Client: What is the target, and where does the binder sit on it?

Consultant: It is a bacterial thioredoxin domain-containing protein, possibly just one domain of it. The site is mostly helical, with aromatic side chains amid charged ones. All the structures and outcomes here are computed, and none has been tested experimentally.

Client: The target sequence is: MDNLIQLITPDNFSEEVIYEKKPVLLFCMPQDDDFSSQIKSITDIARHYGTELKVGYLEEDSIEIFKKRLGFSGTPTYLFFLEGKEINRLLGLTDHTRLEKFVFEIMEQAAGESAETS

The starting design, an 80-residue minibinder, is: MRAADLLTEDMRRRAKEYILEYLRDGRSDGIIRFNRRLAGELAREVAGKSGYPEAEITNAFARALRDLYFDAKRELEEAQ

Structure prediction before any mutation:
Amino acid sequence: MDNLIQLITPDNFSEEVIYEKKPVLLFCMPQDDDFSSQIKSITDIARHYGTELKVGYLEEDSIEIFKKRLGFSGTPTYLFFLEGKEINRLLGLTDHTRLEKFVFEIMEQAAGESAETS
Amino acid sequence: MRAADLLTEDMRRRAKEYILEYLRDGRSDGIIRFNRRLAGELAREVAGKSGYPEAEITNAFARALRDLYFDAKRELEEAQ
């Protein structure tokens, strides 16, 4: 099985998110009744973007640590990082189409900003 | 007038056909790379007569093609 979604822990966060050069989409939620629909959506997104995007699941047992470290209060939460900096977030349950459009827009903005530098 | 306004309905129609082909073909490029290549090809059609740098037109077109991409994807998924 290909590892499309990386487990992100407090210990590996710097290596997997901060030092990662390509865009990183993180999601945070407990493995409750809503998890299977959200994980299906995020897995489809990971597959569609392939190597253009790293997708990470914030370790469930560390949710409260990540809430404090990253400054969010509810779940599910989606965070988008570029070059070690959070550039956008999406709060709350979402549908597949809305998450796809959120990711596409940010990925295009990131690509466009690189093309416009100097 | 904005660079995005240079994208004609004919260009949108042609772009949708390319997007459908990309989605059917198993996607040899990543989505963003494909979208930017398509936007660049369309931008070159109008860059010489617009007064905008080609890169600026490409960026505008890449953003404008977003909804078209998801419309095409939805159509393909519904046909299956």
């Amino acid at each position: 099985m290909d590892n499309l979604i990386q487990l992100i822990t407090p210990d590996n966060f710097s290596e997997e998110v901060i030092y990662e050069k390509k865009p990183v989409l993180l999601f945070c939620m407990p493995q409750d009744d809503d998890f299977s629909s959200q994980i299906k959506s995020i897995t489809d997104i990971a597959r569609h973007y392939g190597t253009e995007l790293k997708v990470g699941y914030l370790e469930e047992d560390s949710i409260e640590i990540f809430k404090k470290r990253l400054g969010f209060s509810g779940t599910p939460t989606y965070l988008f990082f570029l070059e070690g900096k959070e550039i956008n977030r999406l709060l709350g349950l979402t549908d597949h189409t809305r998450l796809e459009k959120f990711v596409f827009e940010i990925m295009e903005q990131a690509a466009g900003e690189s093309a416009e530098t100097s | 007038m904005r660079a995005a306004d240079l994208l004609t309905e004919d260009m949108r129609r042609r772009a949708k056909e390319y997007i459908l082909e990309y989605l059917r073909d198993g996607r040899s490029d990543g989505i963003i790379r494909f979208n930017r290549r398509l936007a660049g090809e369309l931008a070159r059609e109008v860059a010489g007569k617009s007064g905008y740098p080609e890169a600026e037109i490409t960026n505008a077109f890449a953003r404008a093609l977003r909804d078209l991409y998801f419309d095409a994807k939805r159509e393909l998924e519904e046909a299956q």

How do they meet?

Consultant: Mainly through the binder's second and third helices. Its Ile31, Asn35, Arg66, Tyr69 and Phe70 gather around target Phe104, and its Ile32 lies against target Tyr49 and Met107. The backbone of binder residues 31 to 33 hydrogen-bonds to Glu52, in a target loop. Binder Arg36, Arg66 and Lys73 form salt bridges with target Glu108, Glu105 and Glu100, respectively.

Client: Round one mutates the binder's glycine 30 to asparagine. What happens?

Consultant: Predicted affinity is lower. Gly30 sits in the loop just before the second helix and only grazes target Glu52. With asparagine, the binder has no reliable placement, so there are no new contacts to read. A side chain here may crowd the neighboring backbone hydrogen bonds.

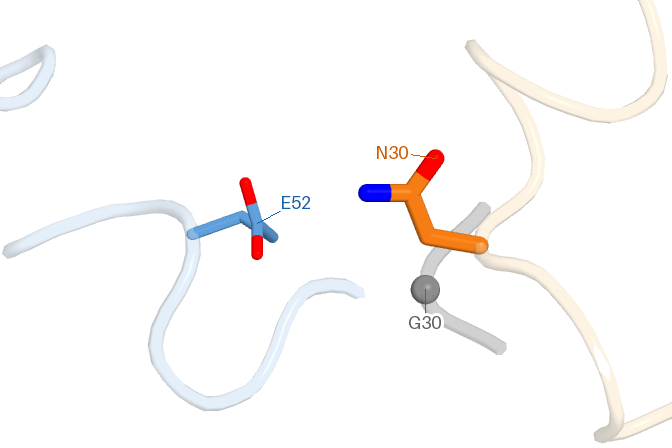
Glycine 30 to asparagine near target Glu52, with the old residue in gray, the new one in orange and target residues in blue. Throughout, dashed lines are the polar contacts of just the one model drawn; the discussion ignores those that don't recur across predictions.

Client: What about isoleucine 31 to proline?

Consultant: Predicted binding is greatly improved, and this becomes the best design so far. At the start of the second helix, proline keeps isoleucine's packing against target His48, Tyr49 and Phe104. Having no backbone NH, it gives up the hydrogen bond to target Glu52. Meanwhile, binder Ile32 now reaches target Phe104, and binder Asn59 touches target Gly112 and hydrogen-bonds to its backbone. Proline often suits a helix's first turn, so it may steady this one and help the binder settle.

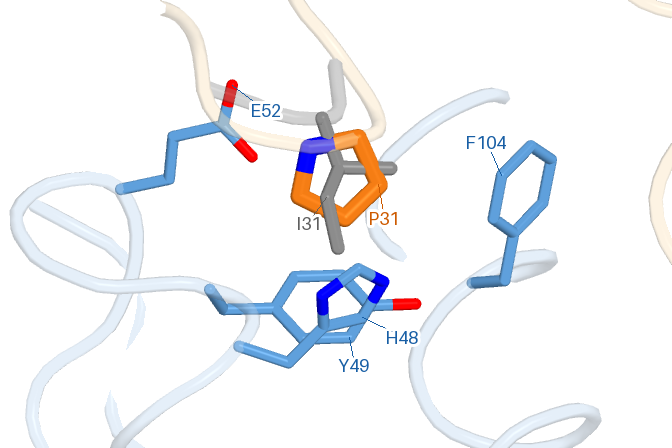
Isoleucine 31 to proline, with target His48, Tyr49, Glu52 and Phe104.

Client: With proline kept, how does isoleucine 32 to phenylalanine fare?

Consultant: It is computed to be strongly unfavorable. Ile32, on the second helix, nestles among target Tyr49, Glu52, Phe104, Met107 and Glu108, and its backbone bonds to Glu52. The variant has no dependable docked arrangement. Both side chains are hydrophobic, so the likely trouble is fitting a larger, rigid ring into that space.

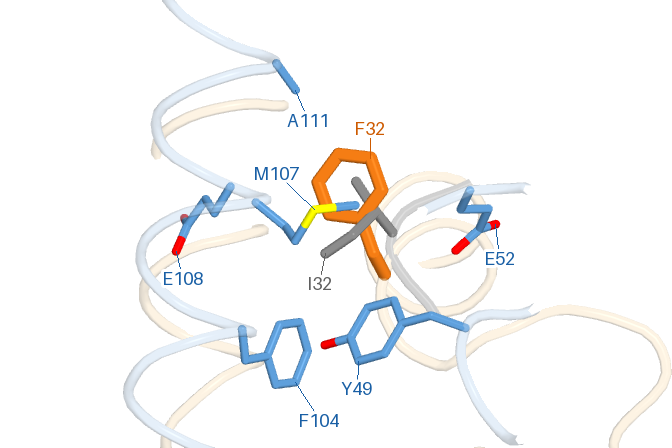
Isoleucine 32 to phenylalanine among target Tyr49, Glu52, Phe104, Met107 and Glu108.

Client: And alanine 62 to arginine, on the third helix?

Consultant: Predicted affinity is much lower. Ala62 rests against target Glu108. Arginine could in principle pair with that acid, but the complex becomes too uncertain to show it. Perhaps there is only room for a small side chain, with binder Asn35 and Arg36 already engaging the same glutamate.

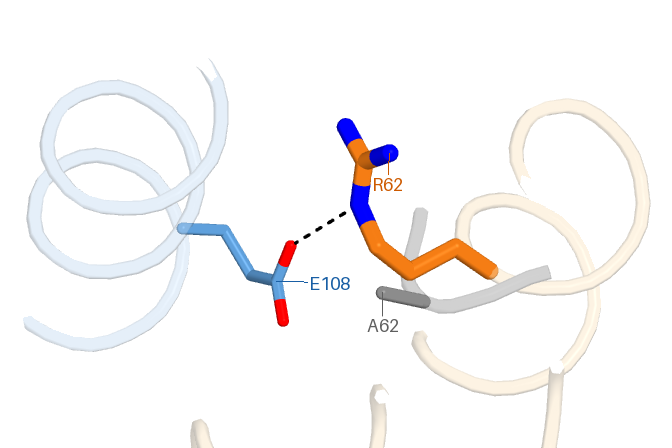
Alanine 62 to arginine beside target Glu108.

Client: The next round combines serine 28 to alanine with glutamate 56 to arginine. What is the result?

Consultant: Predicted binding is improved, and both mutations join the best design so far. Neither position, 28 in the loop or 56 on the third helix, has a lasting target contact before or after. Binder Arg66 shifts its packing from target Glu105 to Lys101, which hardly explains the gain. Added positive charge might suit this glutamate-rich site, but neither mutation can be credited separately.

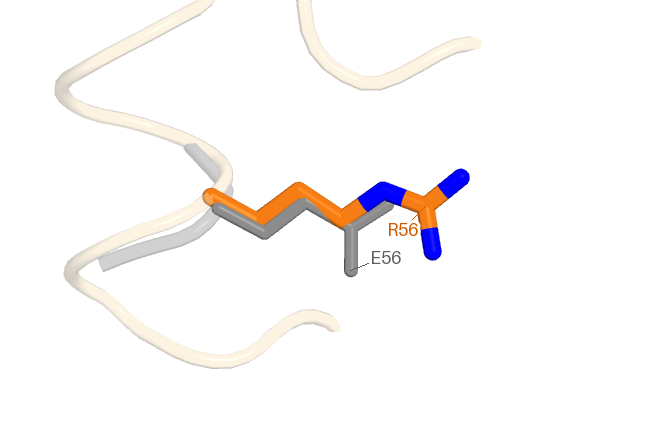
Glutamate 56 to arginine, with no target residue near enough to draw.

Client: On that background, what does isoleucine 32 to phenylalanine do?

Consultant: It sharply reduces predicted binding. Isoleucine has the same target neighbors as before, and phenylalanine again leaves the binder's position unresolved. The changes at 28 and 56 seem to make no room for the ring.

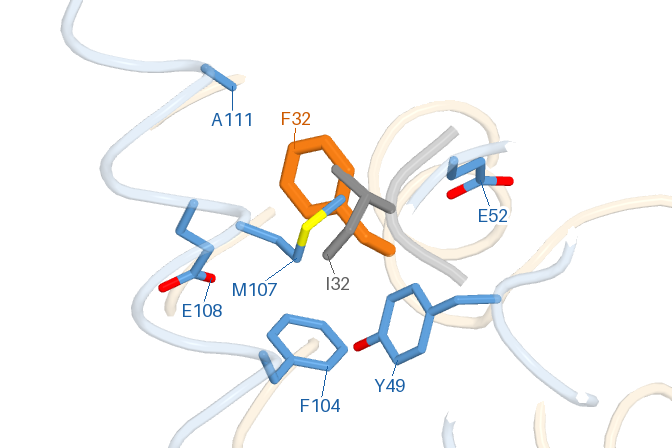
Isoleucine 32 to phenylalanine, with target Tyr49, Phe104 and Met107 nearby.

Client: What if glycine 30 to asparagine accompanies isoleucine 32 to phenylalanine?

Consultant: The pair is computed to be highly unfavorable. Gly30 now brushes target His48, Tyr49 and Glu52, next to where Ile32 packs, and the double mutant has no trustworthy placement. Phenylalanine alone is enough for that on this background, so asparagine's share is unclear.

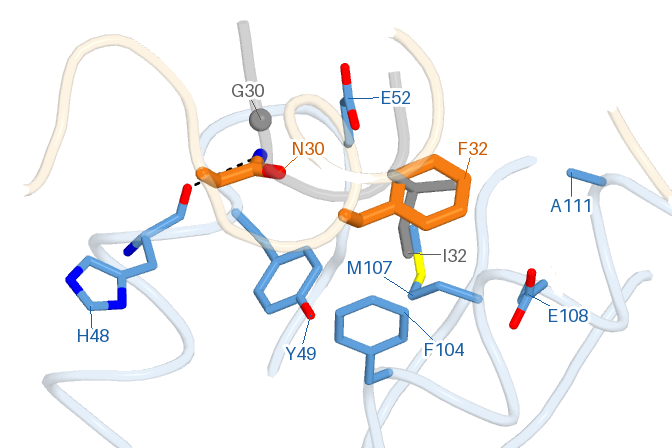
Glycine 30 to asparagine and isoleucine 32 to phenylalanine, with target His48, Tyr49, Glu52, Phe104 and Met107.

Client: How about arginine 27 to glutamine together with glycine 30 to glutamate?

Consultant: Predicted affinity is far lower. In the best design so far, the loop residue Arg27 has no consistent target contact, and Gly30 only skims the surface. The variant cannot be placed with confidence. Glutamate would bring bulk and negative charge close to target Glu52 just as the loop loses a positive charge, but the two effects cannot be separated.

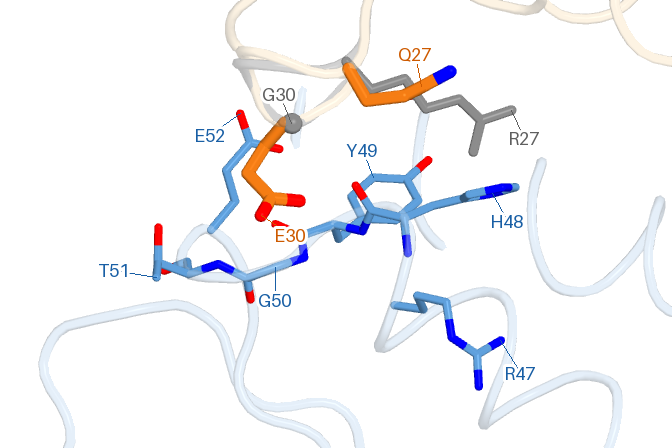
Arginine 27 to glutamine and glycine 30 to glutamate, overlaid on the earlier design's pose near target His48, Tyr49 and Glu52.

Client: What comes of alanine 55 to isoleucine?

Consultant: Predicted affinity is higher, so this is now the best design so far. Ala55, on the third helix, makes no regular contact, whereas the longer isoleucine reaches target Ala115. Binder Ile32 stops packing against target Glu108, but the new hydrophobic contact at the edge of the site plausibly outweighs that.

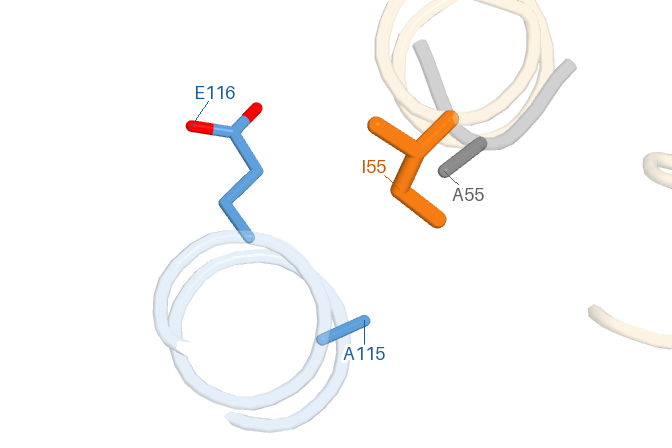
Alanine 55 to isoleucine, with target Ala115 and Glu116.

Client: With Ile55 in place, what about isoleucine 32 to phenylalanine?

Consultant: Predicted binding is heavily reduced. Even without Glu108, Ile32 is enclosed by target Tyr49, Glu52, Phe104 and Met107. Phenylalanine again yields no credible complex, consistent with a space too tight for it.

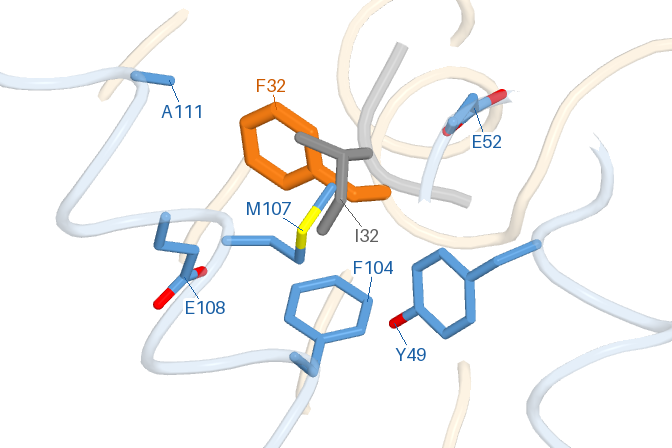
Isoleucine 32 to phenylalanine, surrounded by target Tyr49, Glu52, Phe104 and Met107.

Client: And glycine 30 to asparagine alone on this design?

Consultant: It is computed to be very unfavorable, and this time the contacts are readable. Where glycine barely meets the target, asparagine packs against its Tyr49 and hydrogen-bonds to its Glu52. Binder Arg33 gains a salt bridge to Glu52, and binder Ile32 and Arg66 regain packing with target Glu108 and Glu105. However, Ile32 and Arg33 lose their backbone hydrogen bonds to Glu52, and Ile32 no longer packs against it. Asparagine appears to draw the glutamate away from the start of the helix, a loss the new contacts do not repay.

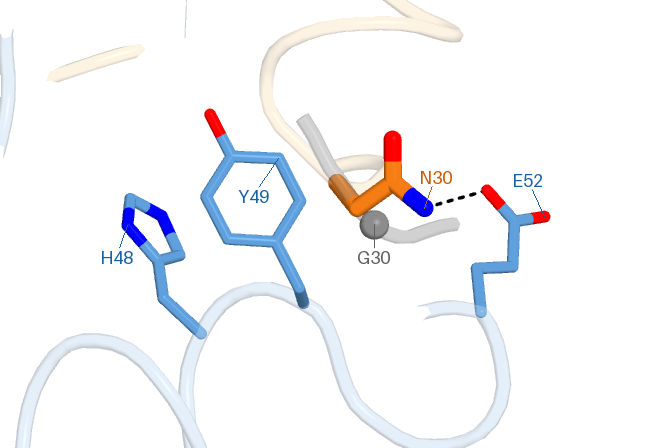
Glycine 30 to asparagine beside target His48, Tyr49 and Glu52.

Client: What does arginine 27 to lysine change?

Consultant: Predicted binding is essentially unchanged, and arginine stays. In the current design, Arg27 both touches target His48 and hydrogen-bonds to it. Lysine keeps the packing and positive charge without the bond, while binder Ile32 picks up target Glu108 again. That hydrogen bond seems to matter little.

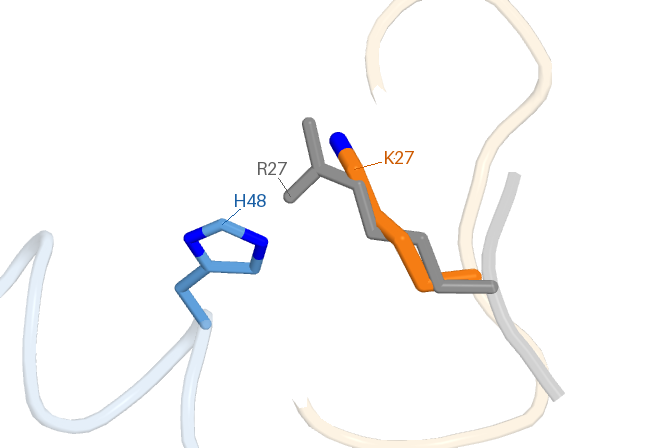
Arginine 27 to lysine next to target His48.

Client: How does proline 31 to histidine turn out?

Consultant: Predicted affinity is a great deal lower. Pro31 fits against target His48, Tyr49 and Phe104, while histidine leaves the docking uncertain. Isoleucine also packs here, so this aromatic patch probably prefers a nonpolar, aliphatic partner to a polar ring. Any stiffening from proline is lost too.

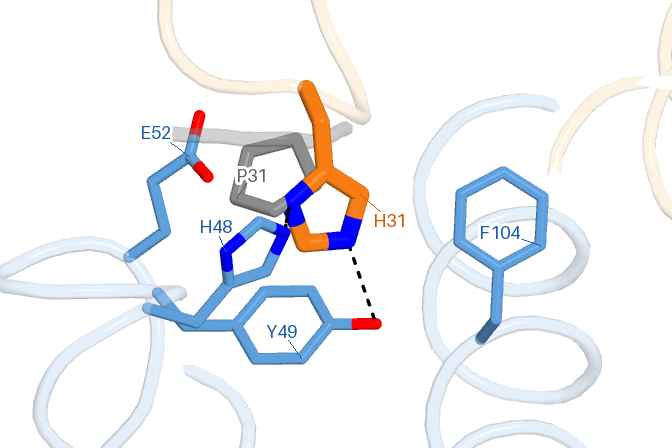
Proline 31 to histidine, with target His48, Tyr49, Glu52 and Phe104.

Client: What about glycine 30 to asparagine plus isoleucine 32 to phenylalanine, now that Ile55 is present?

Consultant: Predicted binding is severely reduced. The light touch of Gly30 and the close packing of Ile32 give way to no convincing arrangement. Each mutation alone is strongly unfavorable in the predictions for this design, and neither compensates for the other.

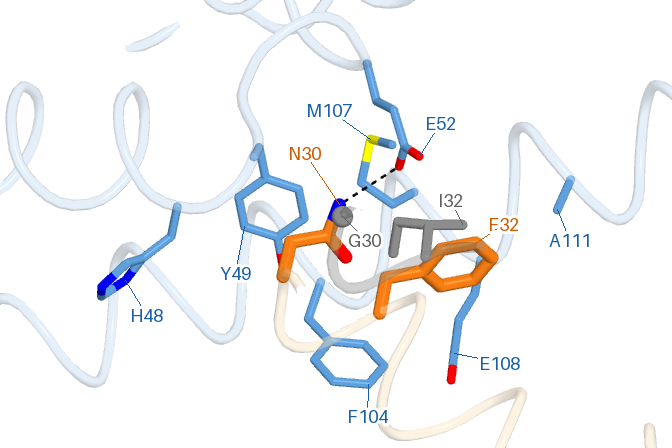
Glycine 30 to asparagine with isoleucine 32 to phenylalanine, near target His48, Tyr49, Glu52, Phe104 and Met107.

Client: And glutamate 21 to aspartate with glycine 30 to asparagine?

Consultant: That combination is computed to be strongly unfavorable. Position 21, on the first helix, stays clear of the target with either acid. Asn30 again hydrogen-bonds to target Glu52 and binder Arg33 forms its salt bridge, while the backbone bonds from binder Ile32 and Arg33 disappear. This closely mirrors asparagine alone, making it the likely cause.

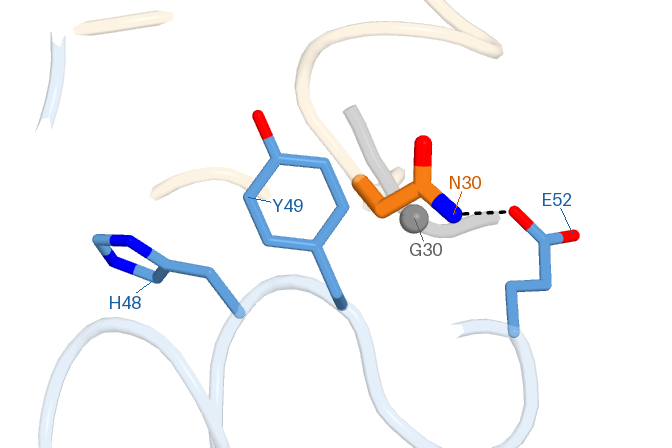
Glycine 30 to asparagine in the double mutant, with target His48, Tyr49 and Glu52.

Client: What happens with asparagine 59 to lysine?

Consultant: Predicted affinity is much lower. From the third helix, Asn59 lies against target Gly112 and hydrogen-bonds to both its backbone and target Glu116. The lysine variant has no well-defined placement. Although its charge might suit Glu116, lysine is probably too long to reproduce the short amide's close fit.

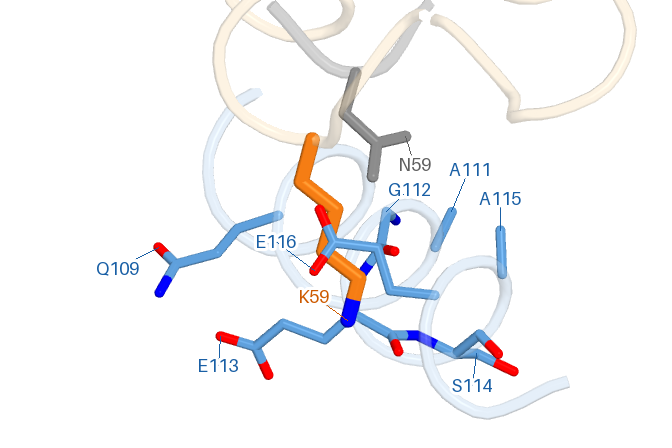
Asparagine 59 to lysine, overlaid on the earlier design's pose near target Ala111, Gly112, Ala115 and Glu116.

Client: Which design is best overall?

Consultant: The one carrying serine 28 to alanine, isoleucine 31 to proline, alanine 55 to isoleucine and glutamate 56 to arginine. Its predicted affinity is far higher than the starting design's, and its interface is modelled with confidence.

Its sequence is: MRAADLLTEDMRRRAKEYILEYLRDGRADGPIRFNRRLAGELAREVAGKSGYPEIRITNAFARALRDLYFDAKRELEEAQ

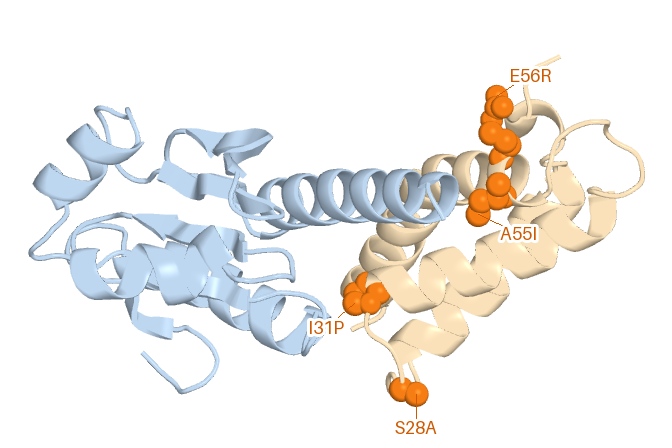
The final complex, with the target in pale blue, the binder in pale orange and the side chains that differ from the start as orange spheres.

Client: So what does this target want from a binder?

Consultant: The predictions favor a snug, nonpolar fit against the target's His48, Tyr49, Phe104 and Met107, supplied by binder Pro31 and Ile32. They favor glycine at 30, which seems to leave target Glu52 free to bond with the backbone of binder residues 32 and 33. Along the third helix, they favor hydrophobic Ile55 against target Ala115, the short amide of Asn59 at target Gly112 and Glu116, and small Ala62 against target Glu108. Arginine and lysine serve about equally at 27, while Ala28 and Arg56 are supported only as a pair.

Binder Asn35, Arg66, Tyr69 and Phe70 also cover target Phe104, and binder Arg36 and Lys73 pair with target Glu108 and Glu100, though no round varies them. The predictions argue against asparagine at 30, histidine at 31, phenylalanine at 32, and long basic side chains at 59 or 62, even with a target glutamate close by.